Design review of a nanobody against a DUF3006 domain-containing protein

The starting design is a 124-residue nanobody (VHH) that sets all three CDR loops against a DUF3006 domain-containing protein from Oscillospiraceae. All structures and outcomes here come from a predictive model rather than measurement, and real binding may differ.

Target sequence, possibly one domain of the protein: MEYYAIDRIEGNYAVCEKDGETMVNISRALLPEGAGEGGVLRRLADGSFALDREEEERRRKEALELTDGLFDE

Starting nanobody: QVQLQESGGGLEQAGDSLRLSCAASGLTFSFYPVGWFRQAPGKEREFVAYIFWVGDRTYYTNSVKGRFTISRDNAKNTVYLQMNSLKPEDTAVYYCARGGVYSTSVEEEAFAYWGQGTQVTVSS

Here is the predicted structure of the unmutated complex.
């Protein structure tokens, strides 16, 4: 499954982090309604993109787990 | 394009307090970790403080724990570093940096966007 996390919107492109590895540009014309900074896109078979809100929540939960115990004040 | 601008630096005496600000233009901080780093003359840049994008969790280098506080105001698109009980050893250029979307890394190389820096000088 290829995921694209929107880092920012620049002009006609969304600059995205692909699979946690590389930055790629995706045309704004290919973005689904509601896509913006922090949105996680999943690539569809026809080459378009859909928002995957479940993956966004999974990343939130993973980040909370990874940072749990780092804050010892 | 993402641009970060630090402000609030200056000359202080040991024991004083100072608050640095980091303003972002073109993007929000809502999904991104933000860190403060500093570089003293003749030394490598070092991590100071980190604010996490979920739960606003924070992490500090040992030498500043209990003295410095990082915070975030998403409505103003600004991150702050409150520096209390300043010491001459805190003298440095302070940089703010934004990590990648959803990043959990505190390593310097995980921060892609950097400000120009603001000088903090602490005399004894």
């Amino acid at each position: 499954m290829e995921y694209y996390a929107i880092d920012r919107i620049e002009g006609n492109y969304a600059v995205c982090e692909k699979d946690g590895e590389t930055m790629v540009n995706i045309s704004r014309a290919l973005l689904p309604e509601g896509a913006g900074e922090g949105g996680v896109l999943r690539r569809l078979a026809d080459g378009s993109f859909a928002l995957d809100r479940e993956e966004e929540e999974r990343r939130r939960k993973e980040a909370l787990e990874l940072t749990d115990g780092l804050f010892d004040e | 394009q993402v641009q970060l601008q630090e402000s609030g630096g200056g000359l202080e005496q040991a024991g004083d307090s100072l608050r640095l600000s980091c303003a972002a233009s073109g993007l929000t901080f809502s999904f991104y970790p933000v860190g403060w780093f500093r570089q003293a003359p003749g030394k490598e840049r070092e991590f100071v403080a980190y604010i996490f994008w979920v739960g606003d969790r924070t992490y500090y280098t040992n030498s500043v724990k209990g003295r410095f506080t990082i915070s975030r105001d998403n409505a103003k698109n600004t991150v702050y570093l409150q520096m209390n009980s300043l010491k001459p050893e805190d003298t440095a250029v302070y940089y703010c940096a934004r990590g990648g979307v959803y990043s959990t890394s505190v390593e310097e190389e995980a921060f892609a966007y950097w400000g120009q820096g603001t000088q903090v000088t602490v005399s004894s």

Numbering is sequential along each chain, not by an antibody scheme. CDR1 lies against the target's Asp7, Glu37 and Gly38. CDR2 covers a helix and the loop after it, from the target's Arg60 to Phe71. CDR3 spans both regions, placing the binder's Arg98, Val101 and Tyr102 around the strand that carries the target's Ala5 to Asp7. This design is the current lead at the outset.

Variant 1. F52I in CDR2 and A112L in CDR3 leave predicted binding essentially unchanged. The binder's Phe52 packs against the target's Ala63, Thr67 and Phe71, whereas isoleucine keeps only Thr67. Leu112 just grazes the target's Asp7. The binder's Val54 and Arg57 gain packing on Ala63 and Thr67 respectively, which may offset the missing ring. Neither edit is kept.

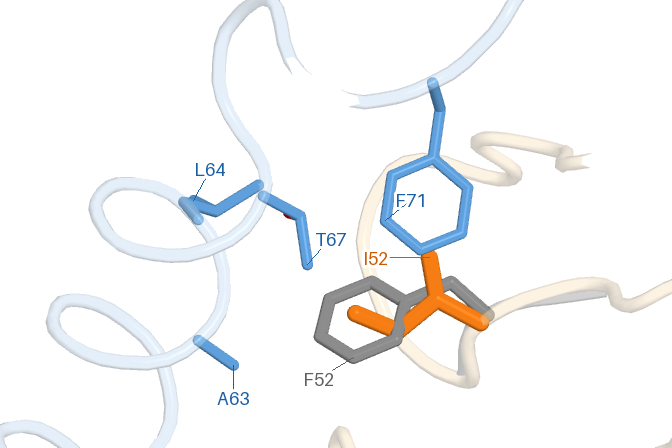
F52I beside the target's Ala63, Thr67 and Phe71, with the old side chain gray, the new one orange and target residues blue. The close-ups each come from a single predicted structure, whose polar contacts are dashed; the discussion ignores those that don't recur across predictions.

Variant 2. With F52W and R57Y, both in CDR2, predicted binding is greatly reduced. The model cannot place this variant reliably. In the current lead, the binder's Arg57 hydrogen-bonds to the target's Thr67 and Leu64 backbone and packs against Leu64, Asp68 and Phe71. Tyrosine may not reproduce those bonds, or tryptophan may crowd the helix; the two effects cannot be separated.

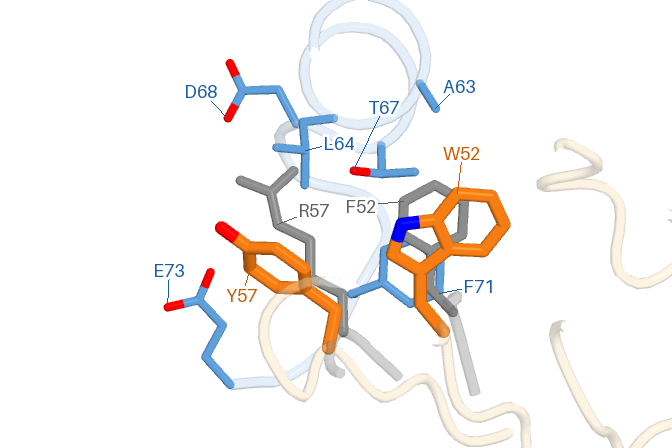
R57Y and F52W near the target's Leu64, Thr67, Asp68 and Phe71.

Variant 3. T28S in CDR1 with Y102S in CDR3 is predicted to bind far worse. No dependable pose emerges. The binder's Thr28 bonds to the target's Glu37 through its backbone, which serine could also do. Tyr102 packs against the target's Ala5, Gly38, Val40 and Arg59 and hydrogen-bonds to the Gly38 backbone. Serine is too short to fill that space, making Y102S the likelier cause.

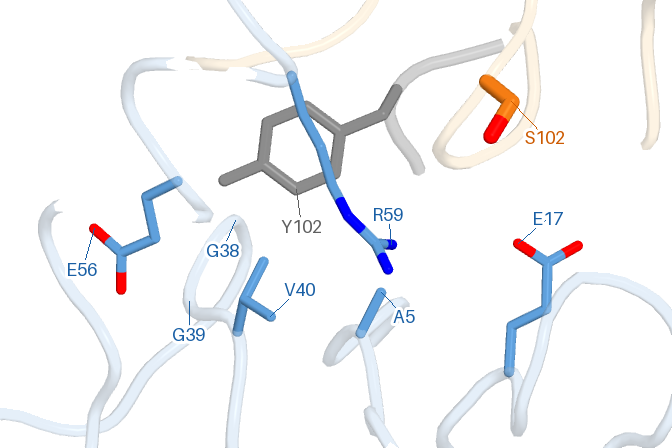
Y102S among the target's Ala5, Gly38, Val40 and Arg59.

Variant 4. L27N in CDR1 and V101R in CDR3 give much lower predicted affinity. The binder's Leu27 rests on the target's Glu37, while Val101 packs against Ala5, Ile6 and Asp7, with a backbone hydrogen bond to Asp7. A long, charged arginine may not fit there, but the pose is uncertain and either edit could be responsible.

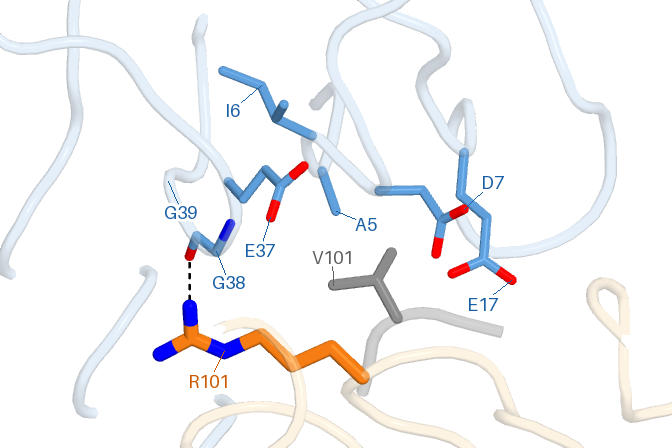
V101R beside the target's Ala5, Ile6 and Asp7.

Variant 5. T28S alone scores about level with the current lead. The backbone bond to the target's Glu37 persists, although the binder's Arg57 loses its packing on the target's Leu64. The threonine methyl appears dispensable, which points to Y102S as the damaging edit in variant 3. The serine is not kept.

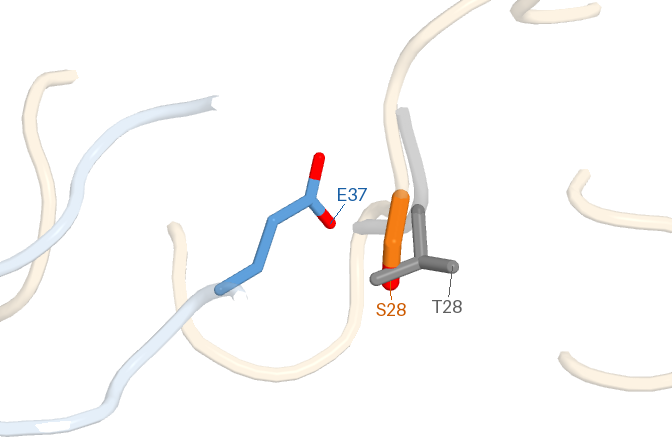
T28S next to the target's Glu37.

Variant 6. Pairing T28S with Y59I in CDR2 also leaves predicted binding about unchanged. Ser28 again bonds to the target's Glu37. The binder's Tyr59 packs on the target's Phe71; isoleucine meets Leu70 instead, and the binder's Lys65 gains contact with the target's Asp72. One hydrophobic contact seems to substitute for another, and neither edit is adopted.

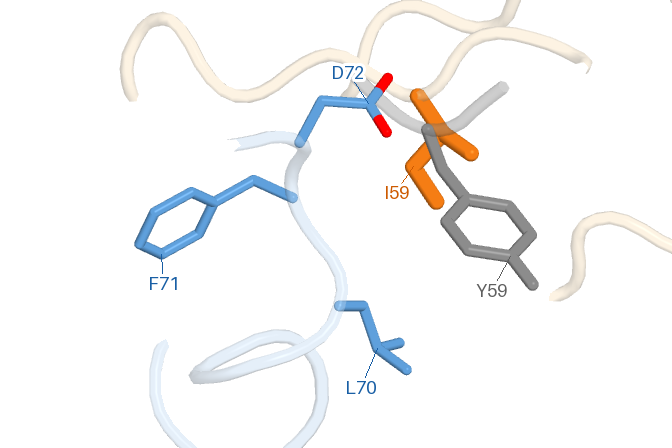
Y59I near the target's Leu70, Phe71 and Asp72.

Variant 7. For T104V in CDR3, predicted affinity is much the same. Replacing the hydroxyl with a methyl preserves packing on the target's Thr67 and adds Ala63. This part of the helix seems to accept either small branched side chain, and threonine stays.

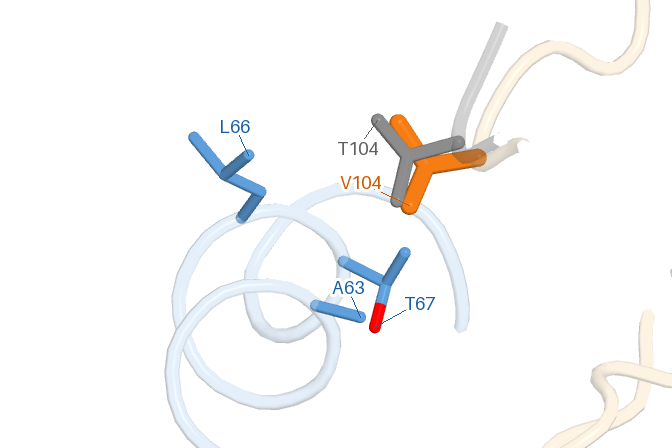
T104V facing the target's Ala63, Leu66 and Thr67.

Variant 8. R57S in CDR2 with V101I in CDR3 is far inferior by the score. Its placement is unreliable. Serine lacks the reach that lets the binder's Arg57 engage the target's Leu64 to Phe71, and isoleucine adds a carbon where valine already touches the target's strand. Either change could explain the drop.

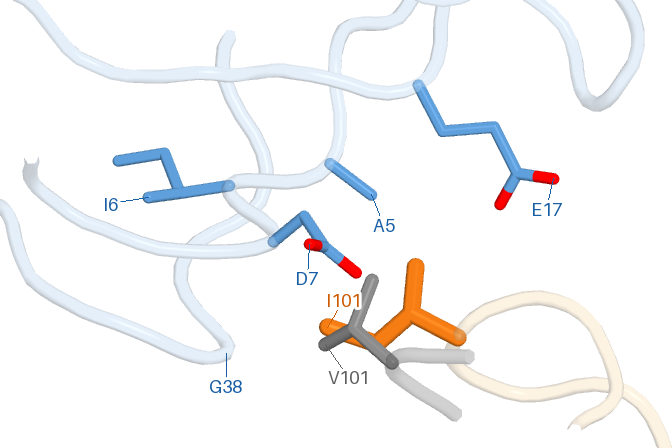
V101I beside the target's Ala5, Ile6 and Asp7.

Variant 9. T28I in CDR1 and Y102K in CDR3 sharply reduce predicted binding. The model finds no trustworthy pose. Lysine removes the ring that packs on the target's Ala5 and Val40 and could bring a positive charge near its Arg59. That fits variant 3, though isoleucine beside the target's Glu37 may also contribute.

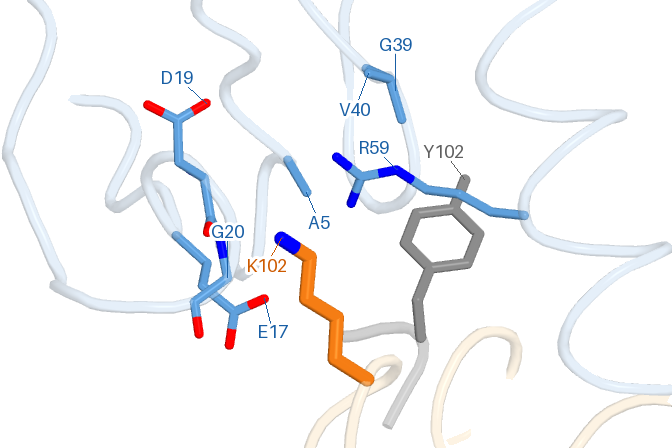
Y102K, laid onto the earlier design's pose, near the target's Ala5, Val40 and Arg59.

Variant 10. V54L in CDR2 is predicted to bind worse. The binder's Val54 sits against the target's Arg60 and Leu64, and with leucine the pose becomes uncertain. Both side chains are hydrophobic, so size or branching is the probable issue. The starting design remains the current lead.

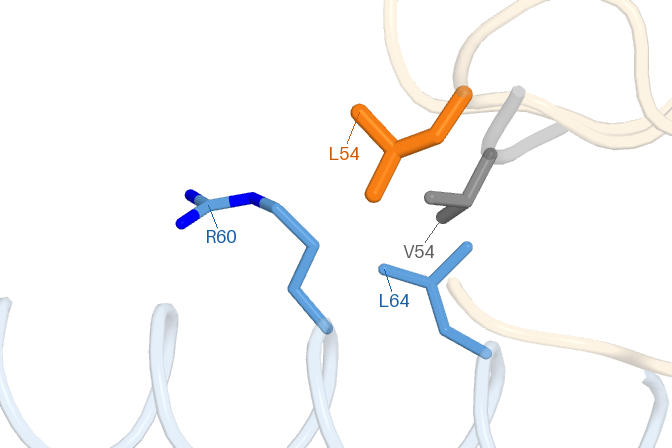
V54L facing the target's Arg60 and Leu64.

Variant 11. Y32H in CDR1 is predicted to bind far better. The binder's Tyr32 packs against the target's Asp7 and hydrogen-bonds to its backbone. Histidine keeps that bond and replaces the packing with a hydrogen bond to the Asp7 side chain. Its smaller, nitrogen-bearing ring plausibly suits the carboxylate better. This variant becomes the current lead, and His32 is carried forward.

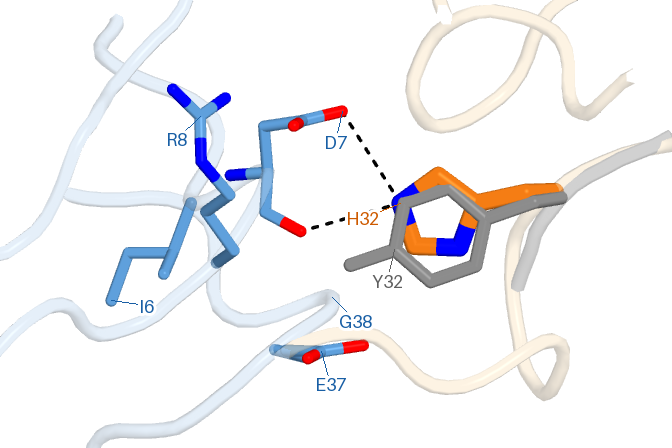
Y32H beside the target's Asp7, Arg8 and Glu37.

Variant 12. With V101P in CDR3, predicted affinity is much lower. Proline still packs on the target's Ala5 and Asp7 but exchanges Ile6 for Glu17, while the binder's Arg57 gains a salt bridge to the target's Asp68. Losing the Ile6 contact, or constraining the loop backbone, may cost more than that bridge returns.

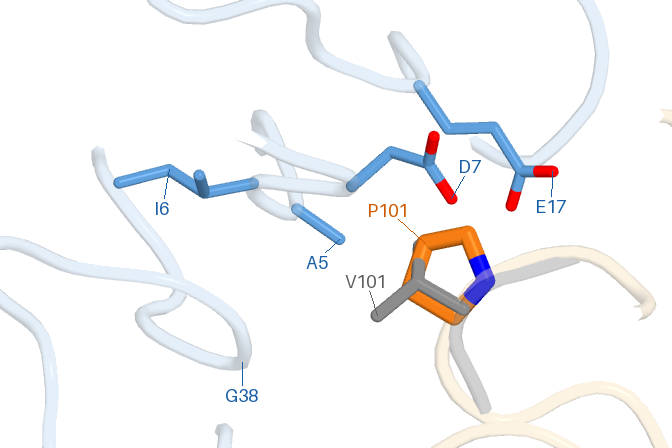
V101P near the target's Ala5, Ile6, Asp7 and Glu17.

Variant 13. V54F in CDR2 is inferior to the current lead by the score. Phenylalanine packs on the target's Arg60 and Leu64 just as valine does, so the contacts do not explain the loss. Together with V54L, it suggests that extra bulk is unwelcome here.

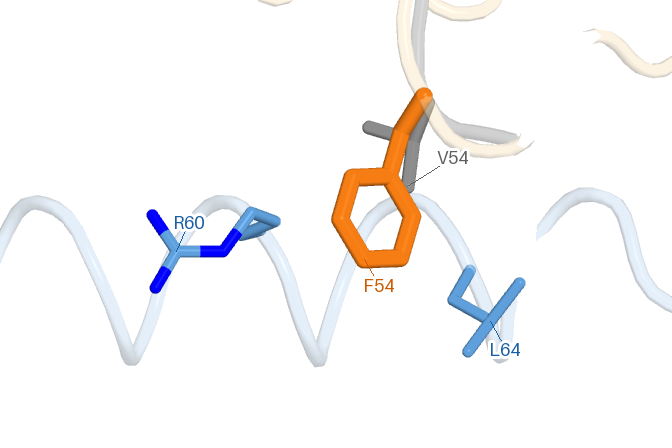
V54F facing the target's Arg60 and Leu64.

Variant 14. V54P in CDR2 with V101T in CDR3 reduces predicted binding. Pro54 keeps the target's Leu64 but trades Arg60 for Ala63. Thr101 gains hydrogen bonds to the target's Asp7 and Glu17 while losing Ile6. The binder's Arg57 gives up its Leu64 backbone bond for an Asp68 salt bridge, and its Thr104 leaves the target's Thr67. The new polar contacts apparently do not cover these losses, though neither edit is isolated.

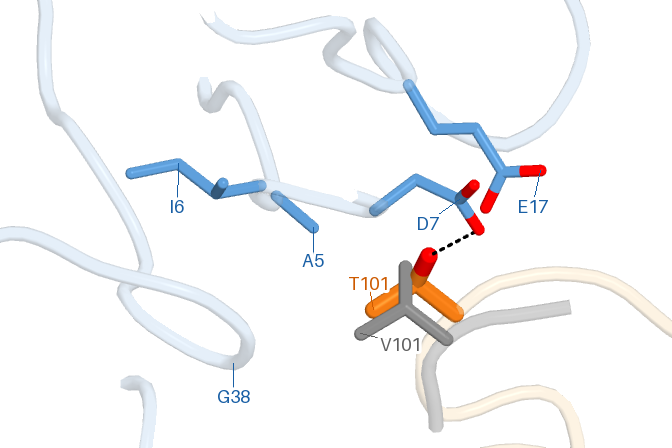
V101T near the target's Ala5, Ile6, Asp7 and Glu17.

Variant 15. S30N in CDR1 with F52I in CDR2 improves predicted binding. The binder's Ser30 has no stable target contact, whereas the longer asparagine hydrogen-bonds to the target's Glu37. Ile52 keeps the target's Ala63 and releases Thr67 and Phe71. Variant 1 included F52I without benefit, so Asn30 is the likelier contributor, but the backgrounds differ. Both edits join His32 in the current lead.

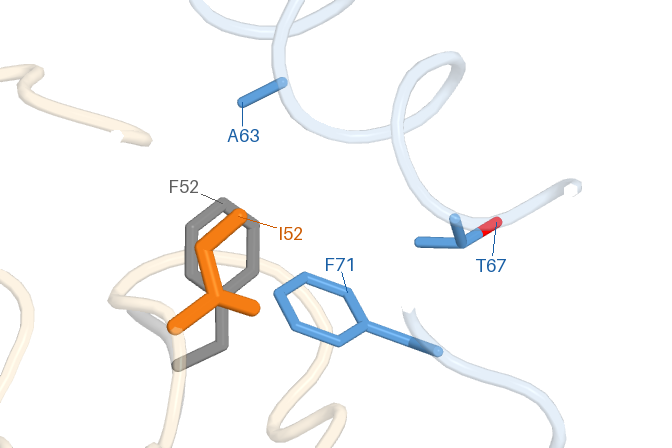
F52I beside the target's Ala63, Thr67 and Phe71.

Variant 16. G26D in CDR1 with R98S in CDR3 is predicted to bind much worse. Binder position 26 only brushes the target's Arg8, before and after. The binder's Arg98 forms a salt bridge with the target's Asp7, despite lying near the like-charged Arg8, and serine makes no steady contact. That lost bridge is the likelier cause, although the binder's Leu27 also leaves Arg8. Gains elsewhere, including a bridge from the binder's Arg57 to the target's Glu73, do not compensate.

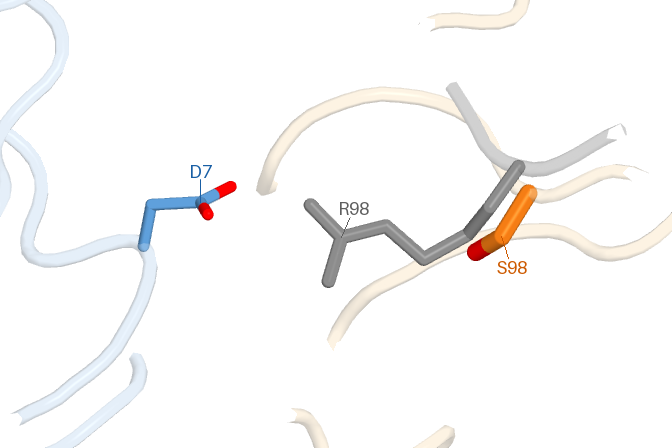
R98S next to the target's Asp7.

Variant 17. N30D in CDR1 gives far lower predicted affinity. The hydrogen bond from this side chain to the target's Glu37 disappears. Aspartate resembles asparagine in shape, but lacks its amide donor and probably repels the glutamate. New contacts from the binder's Thr28 to Glu37, and from its Tyr60 and Lys65 to the target's Asp72, do not make up the difference. Asn30 stays.

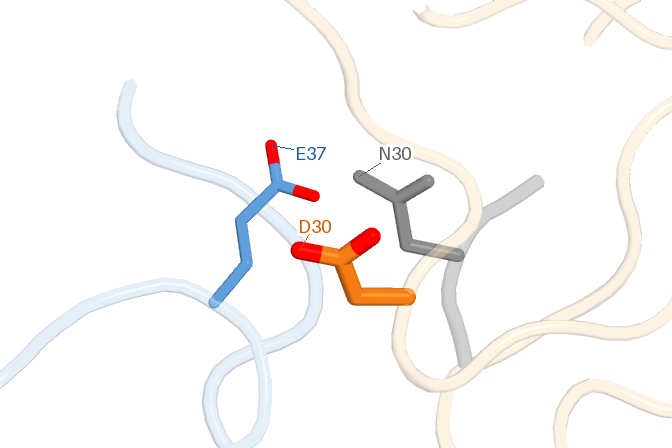
N30D next to the target's Glu37.

Variant 15 is the best design overall. It carries S30N, Y32H and F52I, has a confidently modelled interface, and is predicted to bind far better than the starting design.

Final nanobody: QVQLQESGGGLEQAGDSLRLSCAASGLTFNFHPVGWFRQAPGKEREFVAYIIWVGDRTYYTNSVKGRFTISRDNAKNTVYLQMNSLKPEDTAVYYCARGGVYSTSVEEEAFAYWGQGTQVTVSS

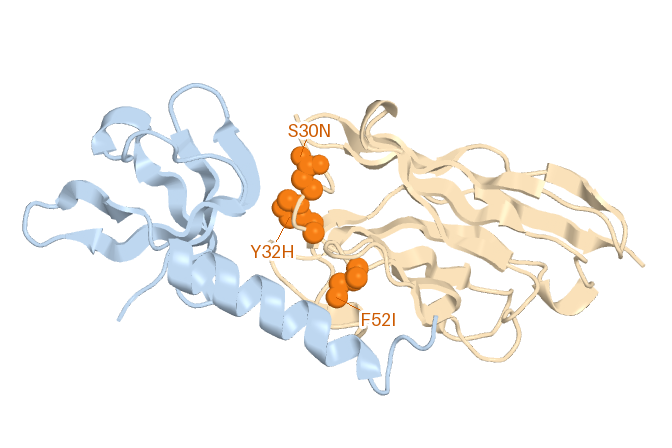
The whole final complex, with the target pale blue, the binder pale orange and side chains that differ from the start as orange spheres.

The predictions favor a binder that offers hydrogen-bond donors and positive charge to the target's two acidic anchors. Asp7 is served by the binder's His32 and Arg98, and Glu37 by its Asn30. They also favor keeping Val101 against the target's Ala5 to Asp7, and Tyr102 against Ala5, Gly38, Val40 and Arg59. On the helix and following loop, they favor compact Val54 at the target's Arg60 and Leu64, with Arg57 reaching the Leu64 backbone and Phe71. The evidence for Arg57, Arg98 and Tyr102 comes from paired edits and is less direct. Binder positions 28, 52, 59 and 104 tolerate some substitution. The changes to avoid, by these predictions, are negative charge at 30, extra bulk at 54, proline at 101, and removal of the arginine at 98 or the ring at 102.